Interviewer: The target is azurin from Conchiformibius.
Target sequence: MKKYLTLPLCLLLLGACSDSSTPTTAKRNSTAATPNAATPATTQALNPECSEIMTGNHSMVYDKPEINIDASKCAEFTVVVRNIGYLPRNARGHNVVIAKDTDESGILADGVDLGAKSDFLKPNDPRVIAHTKLAGGGEEQRVTFKTNHFKPGNNYVYFCSFLGHHKMRGKVNITYPNS
Starting binder sequence: MPTNREMVRDSLDYVALLLRIARQWLERGKDSLPAVKTAFEIIRDHYEFVLEKIKEMEREARQ

Backbone model:
């Protein structure tokens, strides 16, 4: 396998070192490559009472320190990750993963070697309450999930699963029905 | 918008962080080797990004 296909004659591209031969057009993935046309990110306006937009940047920080979820009002909640950085998903993507605080380390350890293709998460990890896919620079991803998974007495966190993004985390505060 | 020089600096700083993390994992033993490999895959992507930005900066310097 040639990991250095490039040294002598290669032209380099961002991301996938597929073949560097000529594409000077910034093919920033319009990932939008049609396969995702069936998952319209534009189908729904967000209900601001039952949604949150978390904006991450190139410095690997989110614009909000915590997420507040009112489970007494919201049977479902939507989290949007918005990446306003400039690097592609595989180099510095951001996602939002929600789990119990005591599960964060194990989730990260089990996902780290699966890479960006798997959002740095073990598929169907039962410890993950919800997660977005990784968003590359200029992209958004979202997830809608049921709030009945939260239990009083537990502490919940959000975090980015991408390697080295350990500062992208904070509390998830739940308001429970009928305490 | 960051300049090309700022983007290169940012990638170099991140690569330095990933190398430090990978070195620490290497010392933990064989269970950490897949994570070391993942760090190098990300570094490869930044390597490609940096070289492209340097080419842009070289082209701009000739104008």
């Amino acid at each position: 396998m040639k990991k250095y296909l490039t040294l002598p004659l290669c032209l380099l591209l961002l991301g996938a070192c597929s073949d560097s031969s000529t594409p000077t057009t910034a093919k920033r993935n319009s990932t939008a490559a049609t396969p995702n046309a069936a998952t319209p990110a534009t189908t729904q306006a967000l209900n601001p009472e039952c949604s949150e937009i978390m904006t991450g940047n190139h410095s690997m920080v989110y614009d909000k320190p915590e997420i507040n979820i009112d489970a007494s009002k919201c049977a479902e909640f939507t989290v949007v990750v918005r990446n306003i950085g400039y690097l592609p998903r595989n180099a510095r993507g951001h996602n939002v993963v929600i789990a119990k605080d005591t599960d964060e380390s194990g989730i990260l350890a089990d996902g780290v070697d699966l890479g960006a293709k798997s959002d740095f998460l073990k598929p169907n990890d039962p410890r993950v309450i919800a997660h977005t896919k990784l968003a590359g620079g200029g992209e958004e991803q979202r997830v809608t999930f049921k709030t009945n998974h939260f239990k009083p007495g537990n502490n919940y966190v959000y975090f980015c699963s991408f390697l080295g993004h350990h500062k992208m985390r904070g509390k998830v505060n739940i308001t429970y029905p009928n305490s | 918008m960051p300049t090309n020089r700022e983007m290169v600096r940012d990638s170099l700083d991140y690569v330095a962080l990933l190398l430090r993390i990978a070195r620490q994992w290497l010392e933990r033993g064989k269970d950490s080797l897949p994570a070391v490999k993942t760090a190098f895959e990300i570094i490869r992507d930044h390597y490609e990004f940096v070289l492209e930005k340097i080419k842009e900066m070289e082209r701009e310097a000739r104008q």
Every structure and every outcome discussed here is a computer prediction; none of it has been measured in an assay.

Interviewer: The first candidate carries A35R, A39L and H46E together. May I ask you to tell me whether this variant binds the target less or more avidly than the template, meaning the best design so far?

Designer: Less avidly, by prediction, so the template stays as it is. All three positions are on the binder's helix 2. Ala35 rests against the target's Val112; Arg35 keeps that contact and adds a salt bridge with the target's Asp113. Leu39 gains a firmer hold on the target's Leu163 than Ala39 has. At position 46, His lies against the target's Leu87 and Ala91, and its side chain hydrogen-bonds to the backbone of Ala91. Glu46 gives all that up for a salt bridge with the target's Arg92. The pose also shifts, and the binder's Asp10 loses its hydrogen bond to the target's Tyr86. Perhaps the new charge pairs don't repay the lost contacts, but the three mutations can't be separated.

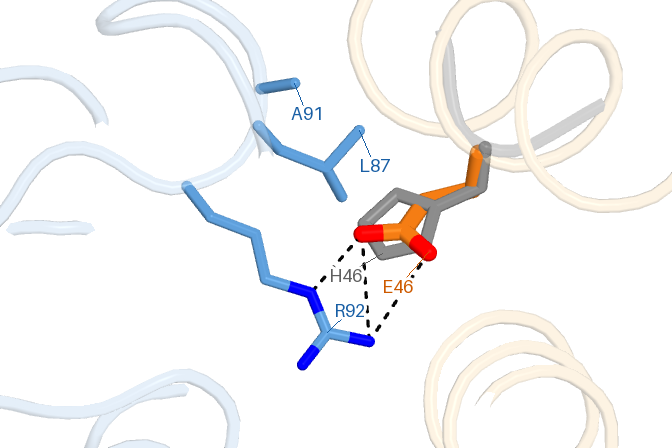
Close-up of H46E, with the old side chain in gray, the new one in orange and the target's Leu87, Ala91 and Arg92 in blue. Only one of the repeated predictions is pictured each time, with dashes for its possible hydrogen bonds; a bond that most other predictions lack is treated as absent in the text.

Interviewer: Next is M7N, a single mutation on helix 1. Is its effect on affinity positive, negative or null?

Designer: Negative, and the predicted drop is large. The template keeps Met7. That side chain sits against the target's Tyr86, while Asn7 touches the target's His58 instead. As the pose moves, two of the binder's hydrogen bonds disappear: Asp10 to the target's Tyr86, and Tyr14 to the target's His165. A likely reason is that a short, polar side chain is a poor substitute for a long, greasy one beside an aromatic ring.

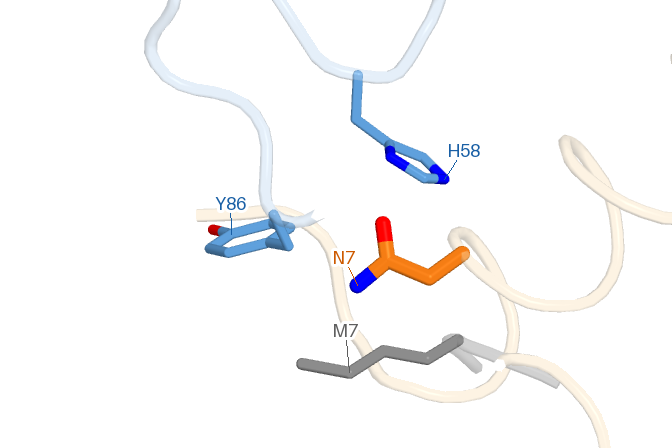
Close-up of M7N, with the target's His58 and Tyr86.

Interviewer: Now A39S, D45M and F49M, all on helix 2. Does this trio bring about stronger binding than that of the template?

Designer: No; predicted binding roughly matches the template, which is kept. Ser39 makes only the slight contact with the target's Leu163 that Ala39 made. Met45 holds the target's Ala91, as Asp45 did, and adds Asn90. Phe49 lies against the target's Tyr86 and Leu87, whereas Met49 merely grazes Leu87. The binder's His46 also loses its packing against Leu87 and Ala91. Gains at 45 may offset losses nearby, though the combined test can't show that.

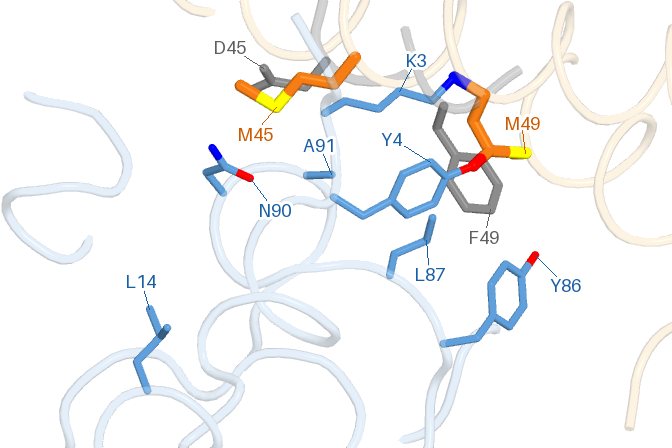
Close-up of D45M and F49M, with the target's Lys3, Tyr4, Leu14, Tyr86, Leu87, Asn90 and Ala91.

Interviewer: The next candidate combines Y14K on helix 1 with E48R and E52K on helix 2. Tell me whether it gains or loses affinity for the target.

Designer: It loses affinity, and heavily, according to the model. The template still has Tyr14, which touches the target's Met60, Arg92 and His165 and hydrogen-bonds to both His165 and the backbone of Leu163. Lys14 has none of these contacts and places a positive charge near the target's Arg92. Positions 48 and 52 have no steady contact with the target before or after. Repulsion between like charges, plus the loss of the aromatic ring, is a plausible cause, but the mutations were tested together.

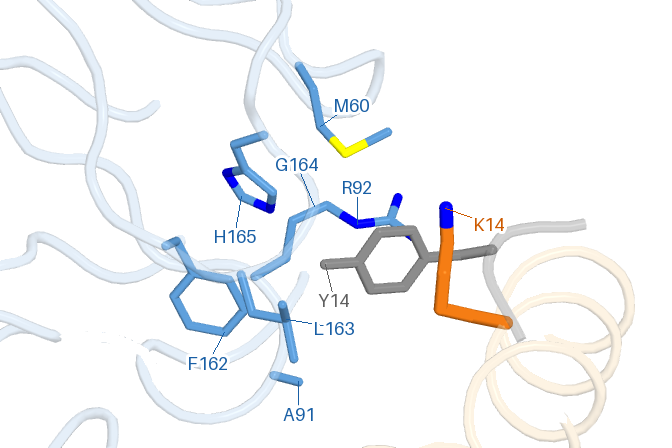
Close-up of Y14K, with the target's Met60, Ala91, Arg92, Phe162, Leu163, Gly164 and His165.

Interviewer: Here is M7Q with L17A and L51Y. May I ask whether this variant binds less or more avidly than the template?

Designer: Far less avidly, the prediction says, and the template is unchanged. In the template, Met7 covers the target's Tyr86, Leu17 lightly touches the target's Gly164, and Leu51 has no steady contact. The variant's predicted pose is too uncertain to read new contacts from. Gln7, like Asn7 before it, is polar where Met is greasy, which may contribute; the shares of L17A and L51Y remain unknown.

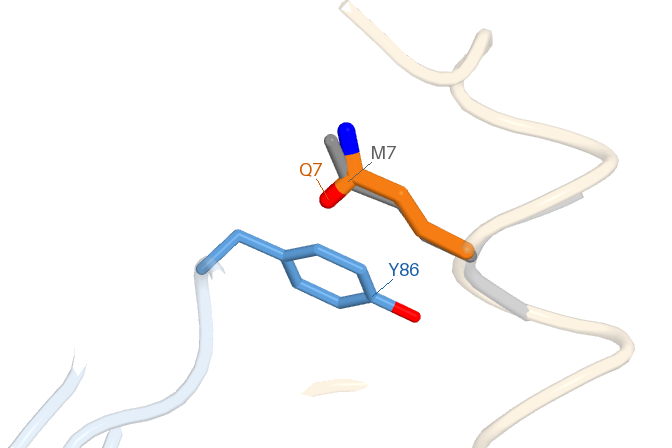
Close-up of M7Q, with the variant laid onto the earlier design's pose and the target's Tyr86 shown.

Interviewer: P34Y changes the start of helix 2. Is its effect on affinity positive, negative or null?

Designer: Null, or close to it, in the prediction, so Pro34 stays in the template. Both Pro34 and Tyr34 lie against the target's Asp113. The pose shifts, and two other binder residues lose contacts: Ala35 with the target's Val112, and Ile42 with the target's Phe120. The larger ring seems to find nothing extra to hold.

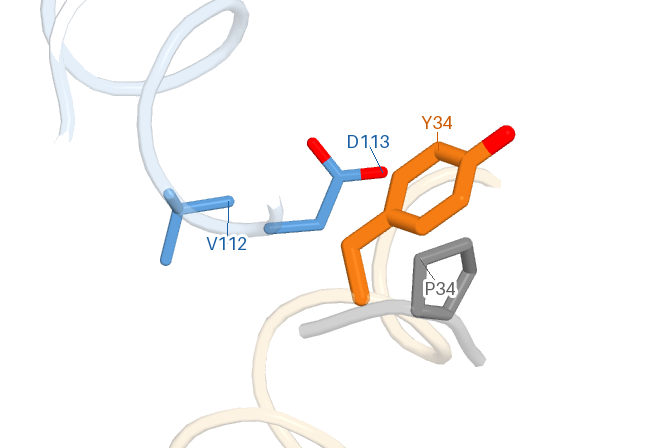
Close-up of P34Y, with the target's Val112 and Asp113.

Interviewer: Does E48V, on helix 2, bring about stronger binding than that of the template?

Designer: No; the two are predicted to bind about equally, and Glu48 is retained. Neither Glu48 nor Val48 has a steady contact with the target. Swapping a charged side chain for a greasy one probably matters little where nothing is being held.

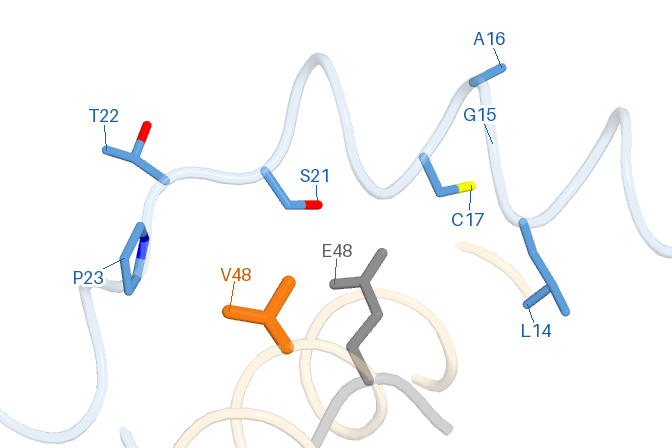
Close-up of E48V, with the target's Leu14, Gly15, Ala16, Cys17, Ser21, Thr22 and Pro23.

Interviewer: Tell me whether Y47W, one position earlier, gains or loses affinity.

Designer: Neither; predicted affinity is about the same, and the template keeps Tyr47. The pose shifts, yet neither Tyr47 nor Trp47 makes steady contact with the target. One aromatic side chain replaces another away from the interface, which fits the small effect.

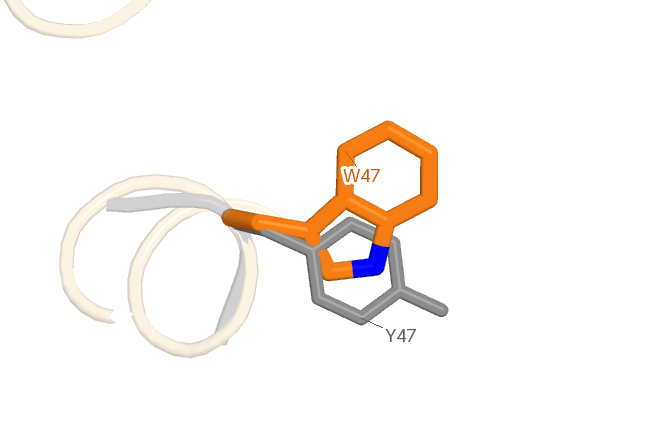
Close-up of Y47W, with the old binder laid onto the new pose and no target residue near enough to draw.

Interviewer: E52M is also on helix 2. May I ask whether this variant binds less or more avidly than the template?

Designer: About equally avidly, by prediction, so Glu52 remains. Neither Glu52 nor Met52 holds the target steadily. Removing the charge and adding a greasy side chain appears to change little at this position.

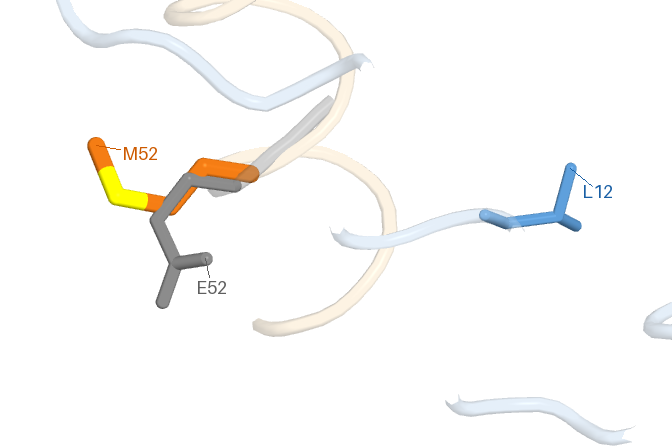
Close-up of E52M, with the target's Leu12.

Interviewer: F49S returns to a position seen earlier, this time alone. Is the effect on affinity positive, negative or null?

Designer: Negative, with a large predicted loss, so the template keeps Phe49. Phe49 lies against the target's Tyr86 and Leu87; Ser49 only brushes Leu87. The binder's His46 also loses its hydrogen bond to the backbone of the target's Ala91. Met49, tested alongside D45M, came out about level despite an equally light touch on Leu87, so contacts alone don't settle the difference. Ser is both smaller and more polar than Met, which may be what counts.

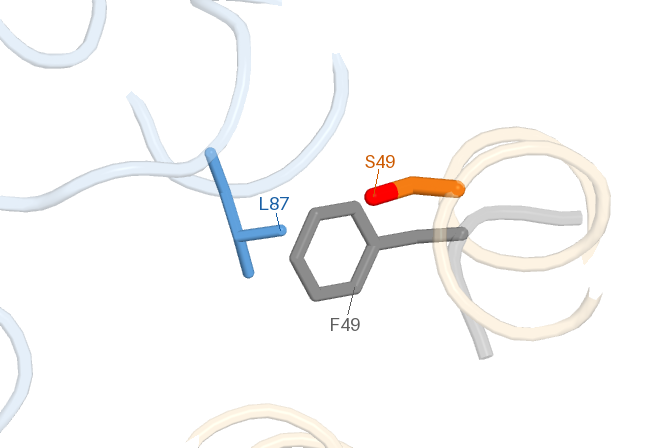
Close-up of F49S, with the old binder laid onto the new pose and the target's Leu87 shown.

Interviewer: Does E48Y bring about stronger binding than that of the template?

Designer: No; predicted binding again matches the template closely, and Glu48 stays. Tyr48 has no steady contact with the target, just like Glu48 and Val48. Elsewhere the binder's Trp25 picks up the target's Val112, without a clear benefit. Position 48 seems tolerant because it holds nothing.

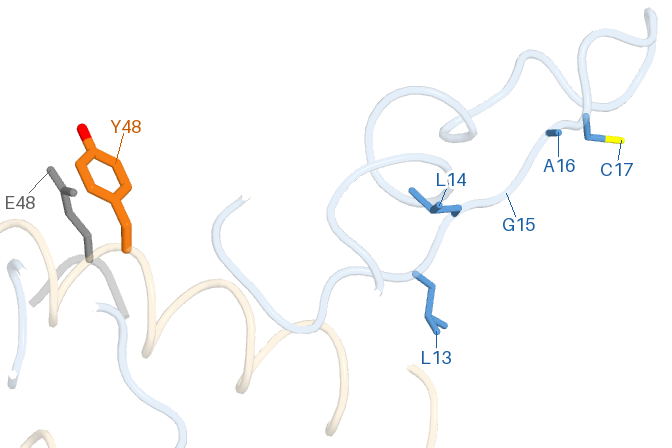
Close-up of E48Y, with the target's Leu13, Leu14, Gly15, Ala16 and Cys17.

Interviewer: Q24G puts glycine on helix 1. Tell me whether it gains or loses affinity for the target.

Designer: It gains affinity in the prediction, and Gly24 is carried forward into the template. Neither Gln24 nor Gly24 has a steady contact with the target. The changes are elsewhere on the binder: Trp25 now reaches the target's Val112, and Thr38 hydrogen-bonds to the backbone of the target's Asp113 rather than that of Val112. The Trp25 contact also appeared with E48Y, which was no better, so it is not a sufficient explanation. The contacts leave this gain largely unexplained, and glycine usually makes a helix less stable.

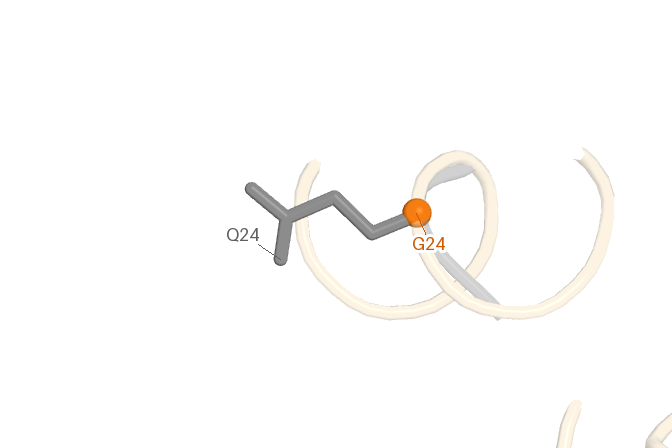
Close-up of Q24G, with the old binder laid onto the new pose and no target residue near enough to draw.

Interviewer: With Gly24 in place, the next mutation is I42Q on helix 2. May I ask whether the variant binds less or more avidly than the template?

Designer: Far less avidly, as predicted, so Ile42 stays. In the template it nestles among the target's Ala91, Phe120, Phe162 and Leu163. The variant gives no pose reliable enough to list its contacts. The simplest inference is that a polar Gln is poorly suited to such greasy surroundings.

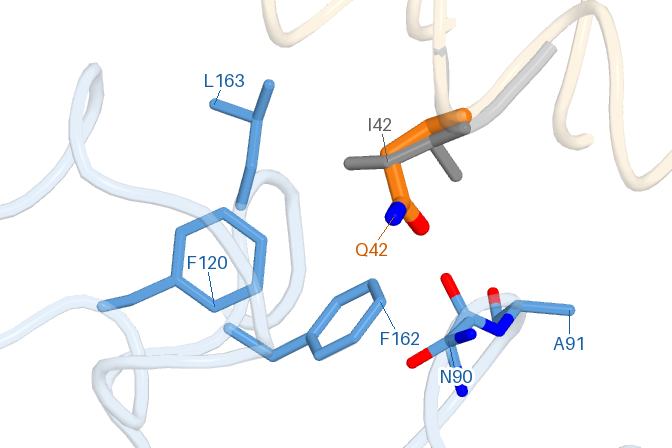
Close-up of I42Q, with the variant laid onto the earlier design's pose and the target's Asn90, Ala91, Phe120, Phe162 and Leu163 shown.

Interviewer: Is the effect of D10N, on helix 1, positive, negative or null?

Designer: Positive in the prediction, and Asn10 joins Gly24 in the template. Asp10 hydrogen-bonds to the target's Tyr86 and forms a salt bridge with the target's Arg92. Asn10 keeps a hydrogen bond to Arg92, and its side chain forms another to the backbone of the target's His58. The binder's Leu17 also settles against the target's Gly164. Perhaps a neutral polar side chain suits this mix of partners better than a charged one, even at the cost of a salt bridge.

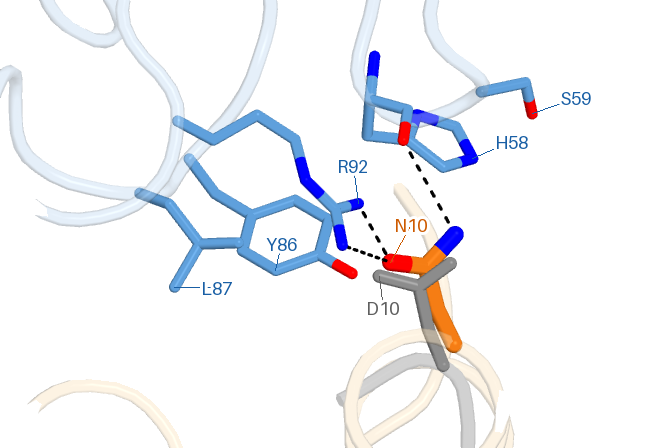
Close-up of D10N, with the target's His58, Ser59, Tyr86, Leu87 and Arg92.

Interviewer: Does T38K, on helix 2, bring about stronger binding than that of the template?

Designer: No; the predicted binding is about the same, and Thr38 is kept. Thr38 touches the target's Phe120 and hydrogen-bonds to the backbone of Asp113. Lys38 loses that bond but lies against the target's Asp113, Gly115 and Phe120. The longer side chain's added contact may simply balance the lost hydrogen bond.

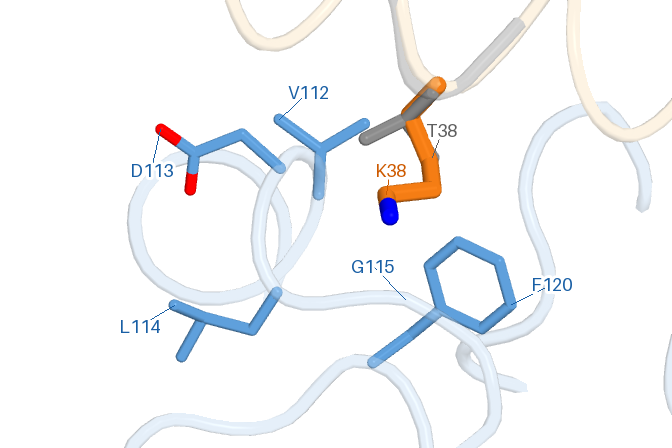
Close-up of T38K, with the target's Val112, Asp113, Leu114, Gly115 and Phe120.

Interviewer: Now R28E on helix 1, with T38V and D45L on helix 2. Tell me whether this candidate gains or loses affinity.

Designer: It gains affinity, the model predicts, and all three mutations enter the template. Arg28 has no steady contact, and Glu28 only skims the target's Leu7 and Pro8. Val38 gives up Thr38's hydrogen bond but touches the target's Asp113, Gly115 and Phe120. Leu45 keeps Asp45's contact with the target's Ala91 and adds Asn90. There are losses too: the binder's Ile42 leaves the target's Phe120, and His46 no longer packs against Leu87 and Ala91. Greasier side chains at 38 and 45 may help, but no single mutation can take the credit.

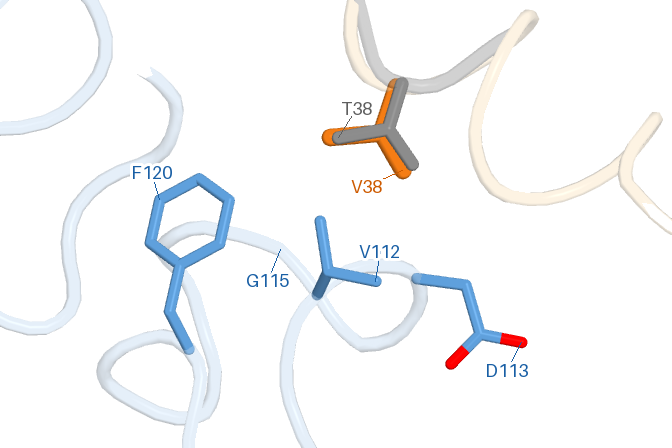
Close-up of T38V, with the old binder laid onto the new pose and the target's Val112, Asp113, Gly115 and Phe120 shown.

Interviewer: D31G is in the loop between the helices. May I ask whether it binds less or more avidly than the template?

Designer: About equally avidly, by prediction, so Asp31 is retained. Asp31 lies against the target's Lys3, and Gly31 has no steady contact at all. The pose shifts as well. Losing this one contact at the loop seems to cost little.

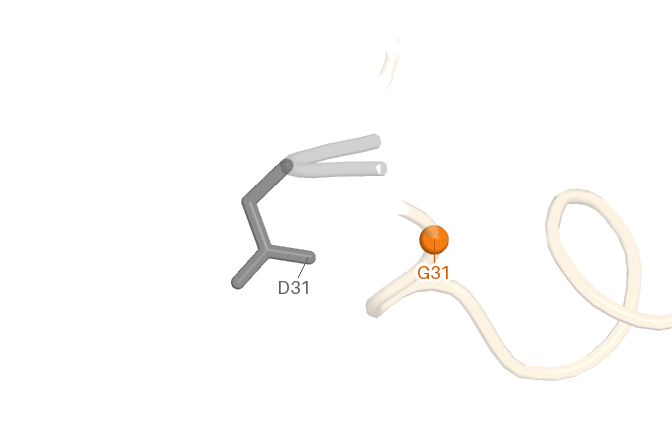
Close-up of D31G, with the old binder laid onto the new pose and no target residue near enough to draw.

Interviewer: Which design stands as the best overall?

Designer: The template with D10N, Q24G, R28E, T38V and D45L. It is predicted to bind far better than the starting design, and its modelled interface is confident.
Final binder sequence: MPTNREMVRNSLDYVALLLRIARGWLEEGKDSLPAVKVAFEIIRLHYEFVLEKIKEMEREARQ

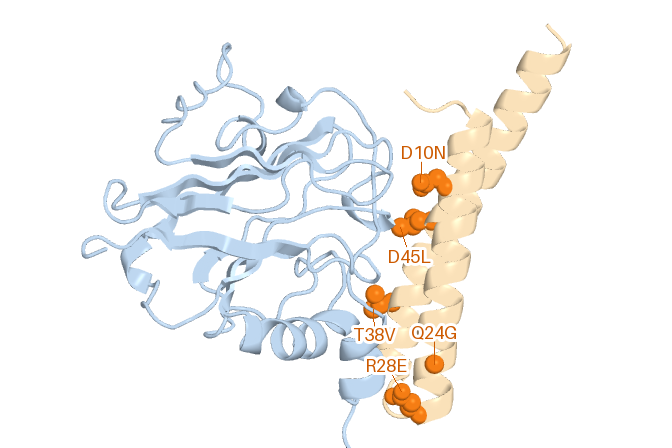
The whole final complex, with the target in pale blue, the binder in pale orange and the side chains that differ from the start as orange spheres.

Interviewer: What does this target want from a binder?

Designer: The predictions favor greasy side chains at three binder positions. Met7 covers the target's Tyr86, Phe49 covers Tyr86 and Leu87, and Ile42 sits among Ala91, Phe162 and Leu163. Asn at 7, Ser at 49 and Gln at 42 each bring a large predicted loss on their own. Met at 49 looks tolerable, though it was tested only alongside other mutations.

Tyr14 is worth keeping for its ring and its hydrogen bonds. Lys there, near the target's Arg92, came with a heavy predicted loss. The mutations beside it were at 48 and 52, where other single changes did little, so suspicion falls on Lys14 without proof. At position 10, neutral Asn is favored over charged Asp.

Val38 and Leu45 belong to a favored trio, so greasy side chains are reasonable there, but their separate effects are unknown. His46 is the cautious choice, since Glu46 appeared only in a weaker trio. Positions 31, 34, 47, 48 and 52 tolerate the single changes tried, so they offer little leverage on affinity. Gly24 is favored for reasons the contacts don't reveal, and is best treated as a finding about this binder rather than a general rule.